# A minibinder against a MarR family regulator

An aspartate on one helix of the target lies amid a cluster of charged side chains, with a small hydrophobic patch just beyond it. The target is a DNA-binding transcriptional regulator of the MarR family from Bauldia litoralis, and the binder is an 89-residue miniprotein.

Target sequence: MQRRNASLHLLLHTAHLVEEALRDDFAAIGIQPRQARVLDTLERLGSVTQAEMARAHSVTAASMSTMIDRLADAGLVERRQHPQRRRDHIVSLTARGRDLLGAVDQVWQRCDERIESLIGKRQAKEYFATTRALRDGLGGEAPHRRAAKTAG

Starting binder: GIGSPADRERRANVGFLAATMAKNARKQRKSTKPPDLRRRFKRVEKKAERLAALARSDAPVSGPELFRRFLRLAEEFGAVLRDRRAAQR

The predicted pose of the binder on its target:
């Protein structure tokens, strides 16, 4: 038994372990966790500019542009120039990207099932609800709040 | 149903995804030393190649069924990757 164990350290360590497992599962379908989150955002919001995407994911415009390049090269997204802002692009899912989201959903579901198997369904439900409340209180995005609402 | 434009598009997409998985599994196999893990990656590679070929063929298998097979194979591939990561610790 450890002499000291801060609650936040436990949270961060757990998140790291989950992310390692997710990385392997997403690699099996040919993408990275951050790319999966971008695809999820596009499904929820439809067409989104690269600038809006960068802000939503708290990354630089250059980082998002590189990520979108790789997704487009894989045929998962398509982009077109913004009609008024020449240096911005509107990004949307292709049919292939939408199909891959079915596999992305299975990866998320498998992670949830693994957590349920470790701590039981009731405790997992409480954990997910509490974790959602914490994310919301920290100003995180609420994935169920609205689909396809104003992005621009 | 089988043969609709939507079904043909789903089949083509599964074919692409499976072919990509086969290439990735081959890359993982070539960079992996333990013989048991190498054999498991080879199995994934071969299954993915067969699935891609099936998706391109005239076989009467629906796009949704091909996608379900892709999902099962993705689970197998992910398990090999996780087992390799665990063995490296």
């Amino acid at each position: 038994m450890q002499r000291r164990n801060a609650s936040l350290h436990l949270l961060l360590h757990t998140a790291h372990l989950v992310e390692e497992a997710l990385r392997d599962d997403f690699a099996a379908i040919g993408i990275q966790p951050r790319q999966a989150r971008v695809l999820d955002t596009l499904e929820r919001l439809g067409s989104v500019t690269q600038a809006e995407m960068a802000r939503a994911h708290s990354v630089t415009a250059a980082s998002m542009s590189t990520m979108i390049d790789r997704l487009a090269d894989a045929g998962l997204v398509e982009r077109r120039q913004h009609p008024q802002r020449r240096r911005d692009h509107i990004v949307s899912l292709t049919a292939r990207g939408r199909d891959l989201l079915g596999a992305v959903d299975q990866v998320w579901q498998r992670c949830d099932e693994r957590i349920e198997s470790l701590i039981g369904k009731r405790q997992a439900k409480e954990y997910f609800a509490t974790t959602r409340a914490l994310r919301d209180g920290l100003g995180g995005e609420a994935p169920h709040r609205r689909a396809a609402k104003t992005a621009g | 149903g089988i043969g609709s434009p939507a079904d043909r598009e789903r089949r083509a997409n599964v074919g692409f995804l499976a072919a990509t998985m086969a290439k990735n599994a081959r890359k993982q196999r070539k960079s992996t030393k333990p013989p048991d893990l190498r054999r498991r990656f080879k199995r994934v590679e071969k299954k993915a190649e067969r699935l891609a070929a099936l998706a391109r063929s005239d076989a009467p298998v629906s796009g949704p069924e091909l996608f379900r097979r892709f999902l099962r194979l993705a689970e197998e591939f992910g398990a090999v990757l996780r087992d390799r990561r665990a063995a490296q610790r």

All structures and binding effects here are model predictions, and experiments might show something different.

The aspartate is the target's Asp24. At the start, the binder's third helix runs past it and the nearby Glu20, Asp25 and Ala28, and also reaches Ala103 and Arg110. The binder's first helix lies against target residues Ala95 to Leu100. Each design is compared with the working design, the best one so far.

## The third helix, from Ala28 to the acidic patch

The first design carries F77I. The binder's Phe77 rests against the target's Ala28. Here is what F77I does in the model: it lowers affinity. Ile77 still touches Ala28, so the contacts alone do not explain the loss. Isoleucine branches close to the backbone and may cover this small methyl group less well than a flat ring does. Phe77 stays.

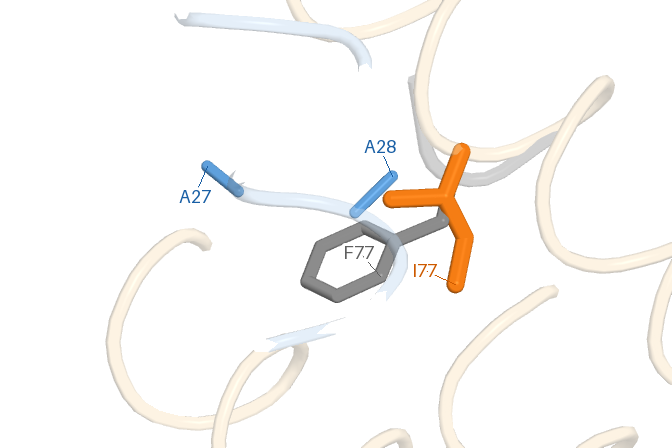
F77I beside target Ala27 and Ala28, with the old side chain in gray, the new one in orange and target residues in blue. Dashes in these pictures mark polar contacts in a single prediction; only those that persist from model to model count as bonds in the text.

A86R changes a binder alanine near the end of the third helix that has no stable contact with the target. The predicted outcome is a gain of affinity. Arg86 finds no steady partner either. Extra positive charge near the target's acidic patch might help from a distance, but that is a guess. A86R enters the working design.

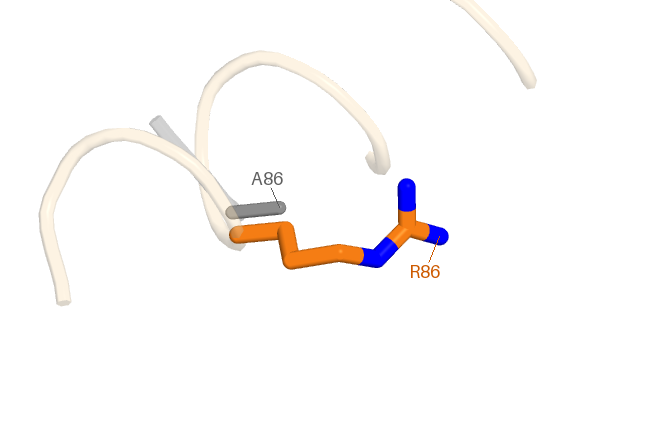
A86R, with no target residue near enough to draw.

The next design pairs L81R with R82S. The binder's Leu81 lies against target Asp24, Ala27 and Ala28, while its Arg82 touches Ala21, Asp24 and Arg114 and forms a salt bridge with Asp25, close to the like charge of Arg114. The computed verdict is a greatly impaired binder. Arg81 makes a salt bridge with Asp24 but leaves Ala28, and Ser82 only grazes Asp24. The binder's Arg85 also gains a bridge to Glu20. These new charge pairs apparently cannot repay the lost packing and the Asp25 bridge, though the two mutations cannot be judged separately. Both are dropped.

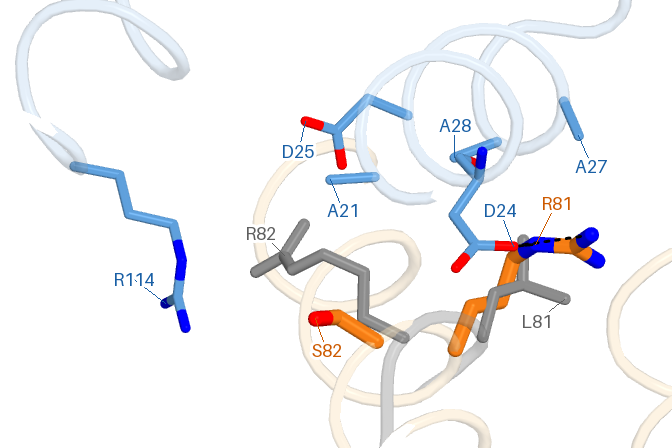
L81R and R82S with target Ala21, Asp24, Asp25, Ala27, Ala28 and Arg114.

R85L replaces the binder arginine that lies along target Glu20 and forms a salt bridge with Asp24. It lowers predicted affinity sharply. The variant has no reliable placement on the target, so its contacts cannot be read. Leucine keeps some hydrocarbon bulk but has no charge to offer these carboxylates, which is the likely problem. Arg85 is kept.

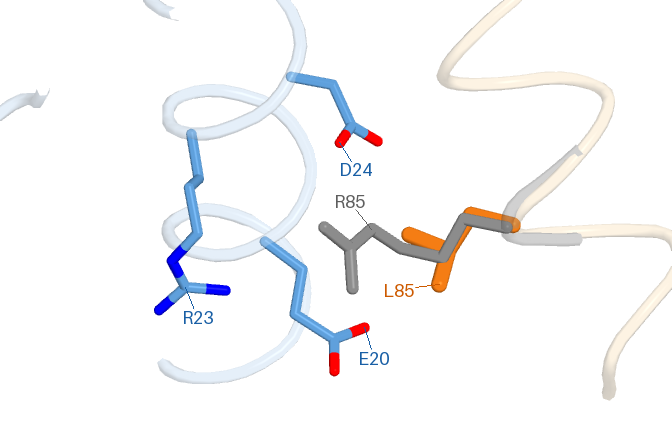
R85L laid onto the earlier design's pose, near target Glu20, Arg23 and Asp24.

R85Q puts a neutral polar side chain in place of the same arginine, the partner of Glu20 and Asp24. The prediction is a large loss of affinity, and the binding pose is again uncertain. Glutamine can donate hydrogen bonds, but it is shorter than arginine and uncharged, so polarity alone seems insufficient. The working design is unchanged.

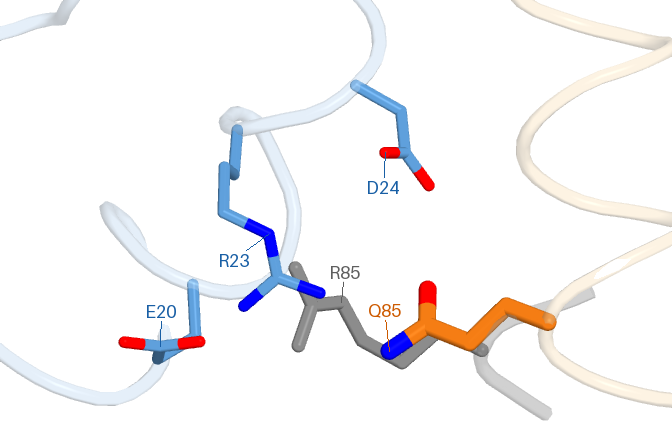
R85Q with target Glu20, Arg23 and Asp24.

R85F tries an aromatic ring where Arg85 meets Glu20 and Asp24. The model's verdict is a much weaker binder, once more without a trustworthy pose. Aliphatic, polar and aromatic replacements all lack the positive charge, which suggests that the bridge to Asp24 helps fix this end of the helix on the target. Arg85 remains.

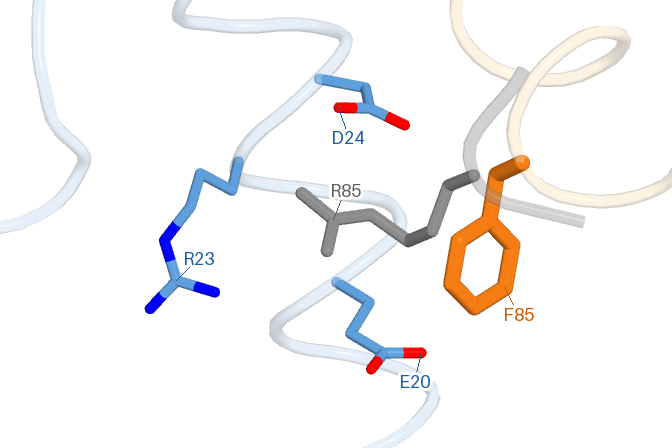
R85F with target Glu20, Arg23 and Asp24.

## The binder's first and second helices, away from the target

Q28A and K42R come together. The binder's Gln28, in the first helix, and Lys42, in the second, have no lasting contact with the target. The pair raises predicted affinity. Neither new side chain engages the target, so the interface offers no explanation. Alanine and arginine both favor helices and might steady the binder's fold, but neither mutation can take the credit alone. Both are carried forward.

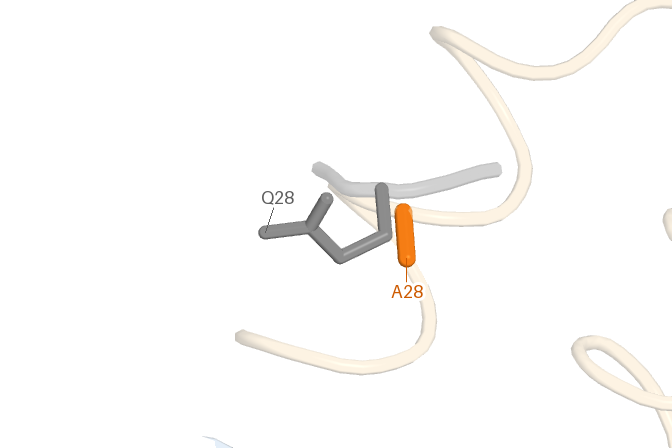
Q28A on the binder, with no target residue within drawing range.

## The middle of the third helix

This design combines E75D and F77Y. The binder's Glu75 leans on target Arg110, and Phe77 on target Ala28. The predicted result is a large loss of affinity. Asp75 keeps its contact with Arg110 and adds a salt bridge, and Tyr77 still meets Ala28. Elsewhere, the binder's Phe16 loses target Ala74 and its Arg85 stops packing against Glu20, hinting at a shift of the whole binder. Aspartate is a poor helix former, and the tyrosine hydroxyl may be awkward to accommodate, so either could be responsible. Neither is kept.

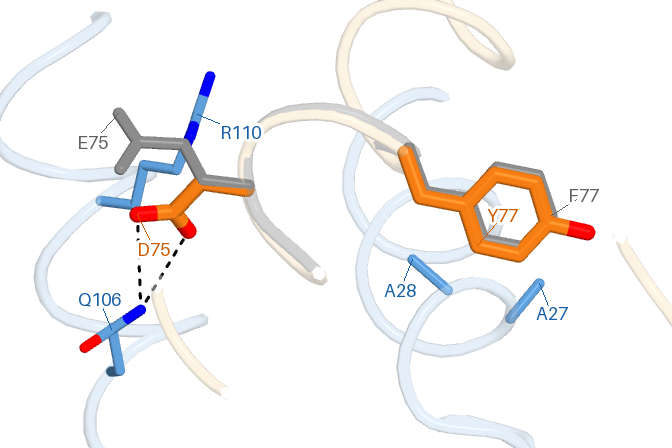
E75D and F77Y with target Ala27, Ala28, Gln106 and Arg110.

## The surfaces around Arg96 and Ala28

L17F enlarges a first-helix leucine that touches target Leu100. The computed verdict is an improved binder. Phe17 retains Leu100 and also reaches Arg96 and Asp99. The broader ring probably fills more of this surface, lying against the leucine and the hydrocarbon portions of its charged neighbors. L17F joins the working design.

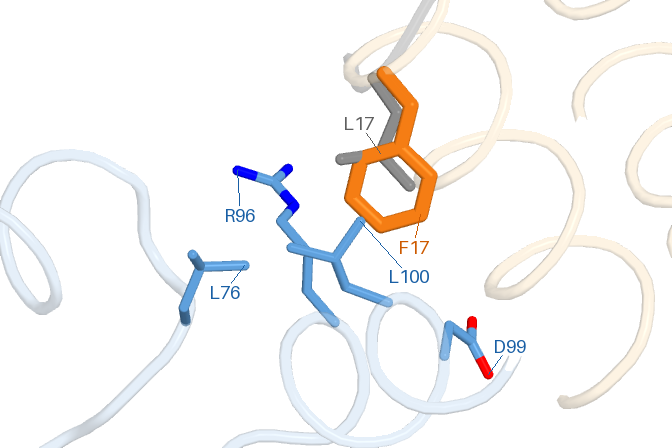
L17F with target Leu76, Arg96, Asp99 and Leu100.

F16V shrinks the adjacent binder residue, whose ring contacts target Ala74 and Arg96. In the model, it leaves affinity about the same. Val16 keeps Arg96 but no longer reaches Ala74, which suggests that the Ala74 contact contributes little. With no clear gain, Phe16 stays.

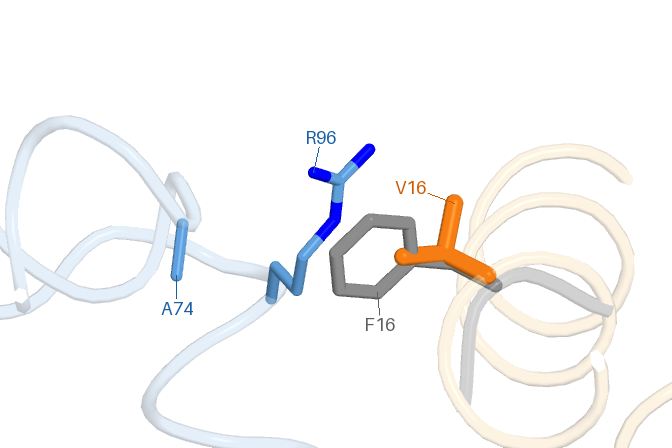
F16V with target Ala74 and Arg96.

L81S returns to the third-helix leucine that covers target Asp24, Ala27 and Ala28. The predicted outcome is a loss of affinity. Ser81 touches only Asp24. The binder's Phe67 also loses its contact with Asp99, and its Arg89 loses a salt bridge with Glu20. Serine, like the earlier arginine, gives up Ala28, so a hydrophobic side chain spanning the two alanines appears to suit this spot. Leu81 is retained.

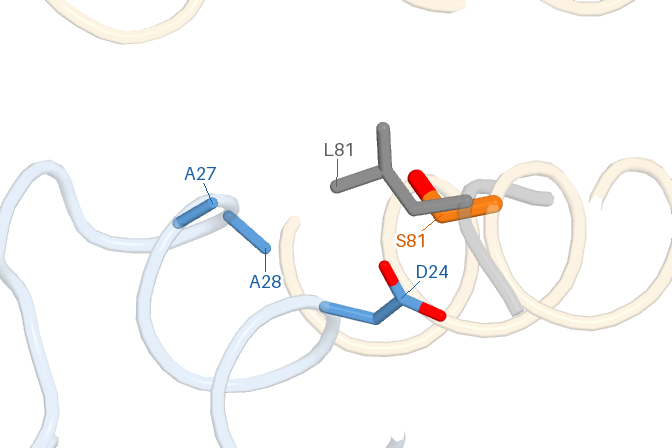
L81S with target Asp24, Ala27 and Ala28.

F16L offers a medium-sized aliphatic side chain in place of the ring that meets Ala74 and Arg96. The model judges it a roughly equivalent binder. Leu16 holds Arg96 and lets go of Ala74, and the binder's Glu9 slips off target Ala95. As with valine, a smaller hydrophobic group against Arg96 seems to be enough. The mutation is not adopted.

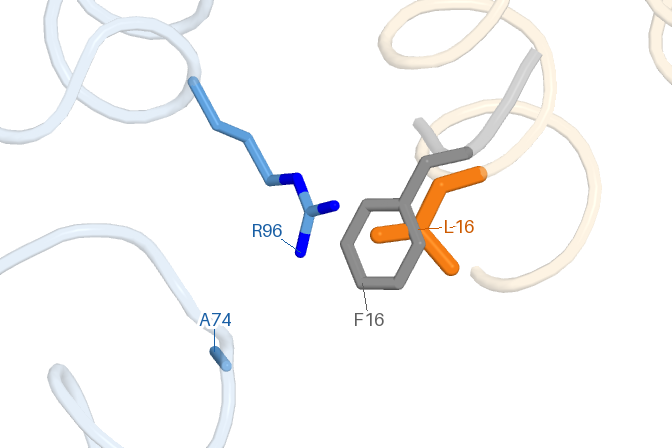
F16L with target Ala74 and Arg96.

F77M revisits the binder phenylalanine over target Ala28. It keeps predicted affinity essentially unchanged. Met77 maintains the Ala28 contact, so an aromatic ring appears optional. Long, flexible methionine may adopt a fit that the branched isoleucine cannot. The working design keeps Phe77.

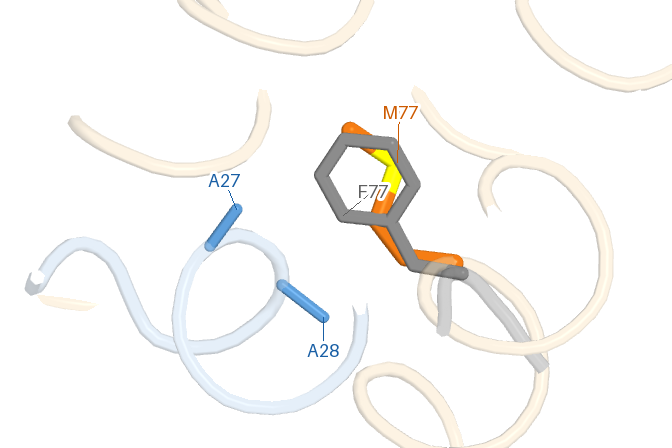
F77M with target Ala27 and Ala28.

## Binder position 28

A28L alters the binder's own Ala28, introduced earlier and without a steady target contact. The prediction is no real change in affinity. Leu28 also stays clear of the target. The earlier gain therefore seems not to need a small side chain here, although this does not show which mutation of that pair produced it. Alanine stays.

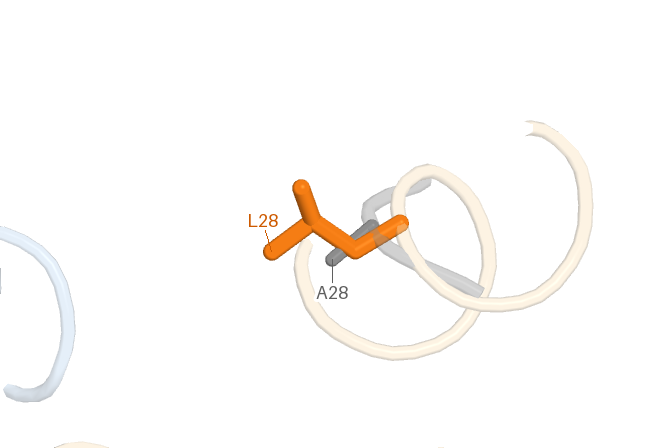
A28L on the binder, with no target residue close enough to show.

## The contacts at Arg96 and Asp24

F16M is paired with R85Y. The binder's Phe16 touches target Ala74 and Arg96, while its Arg85 lies along Glu20 and bridges to Asp24, near the like charge of Arg23. The computed verdict is a severely impaired binder. Met16 keeps only Arg96, and Tyr85 just brushes Asp24. The binder's Leu81 also loses Ala27, and its Arg89 loses the bridge to Glu20. R85Y is the likelier cause, since other mutations at position 16 are tolerated and those at 85 are not, but this design does not separate them. Neither is carried forward.

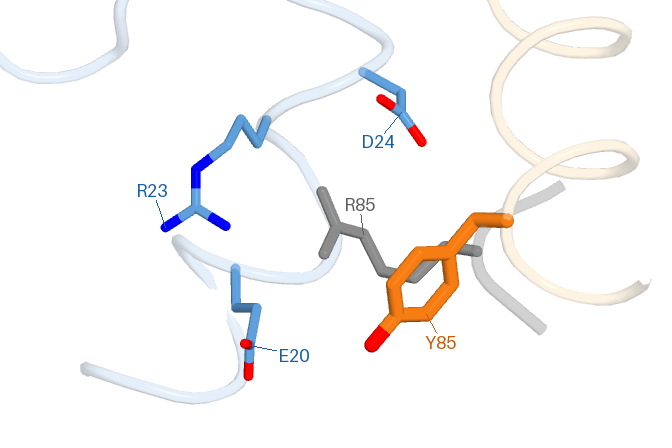
R85Y with target Glu20, Arg23 and Asp24.

## What this target wants from a binder

The best design carries L17F, Q28A, K42R and A86R. It is predicted to bind far better than the starting design, and its modelled interface is confident.

Final binder: GIGSPADRERRANVGFFAATMAKNARKARKSTKPPDLRRRFRRVEKKAERLAALARSDAPVSGPELFRRFLRLAEEFGAVLRDRRRAQR

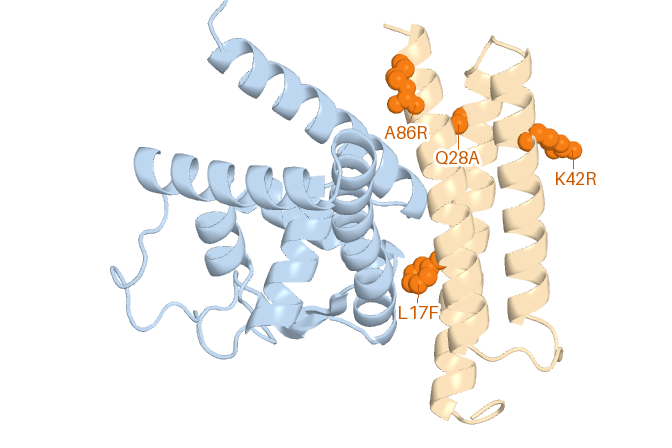
The final complex, with the target in pale blue, the binder in pale orange and side chains that differ from the start as orange spheres.

The predictions favor positive charge facing the target's acidic patch. Arginine at binder position 85, bridging to Asp24, has the strongest support. Arg82 pairs with Asp25 and Arg89 with Glu20, though neither is tested alone.

Beside those charges, the predictions favor hydrophobic cover for target Ala27 and Ala28, with leucine at binder position 81 and phenylalanine or methionine at 77. On the first helix they prefer phenylalanine to leucine at 17, against Arg96, Asp99 and Leu100, while position 16 accepts phenylalanine, leucine or valine.

The rest of the modelled interface includes the binder's Arg10 and Asn13 at target Asp99, Phe67 and Leu71 around Ala103, Phe70 on Ile29, and Glu75 paired with Arg110. None is mutated in isolation. Arg86 and the Ala28 and Arg42 pair on the binder are favored for reasons the contacts leave open, and Arg86 ends up near the like charge of target Arg114.

The predictions argue against neutral side chains at binder position 85, serine at 81 and isoleucine at 77, and against the pairs L81R with R82S and E75D with F77Y. Both pairs gain a salt bridge and still lose heavily in predicted affinity, so a new charge pair should be weighed against the contacts lost with it.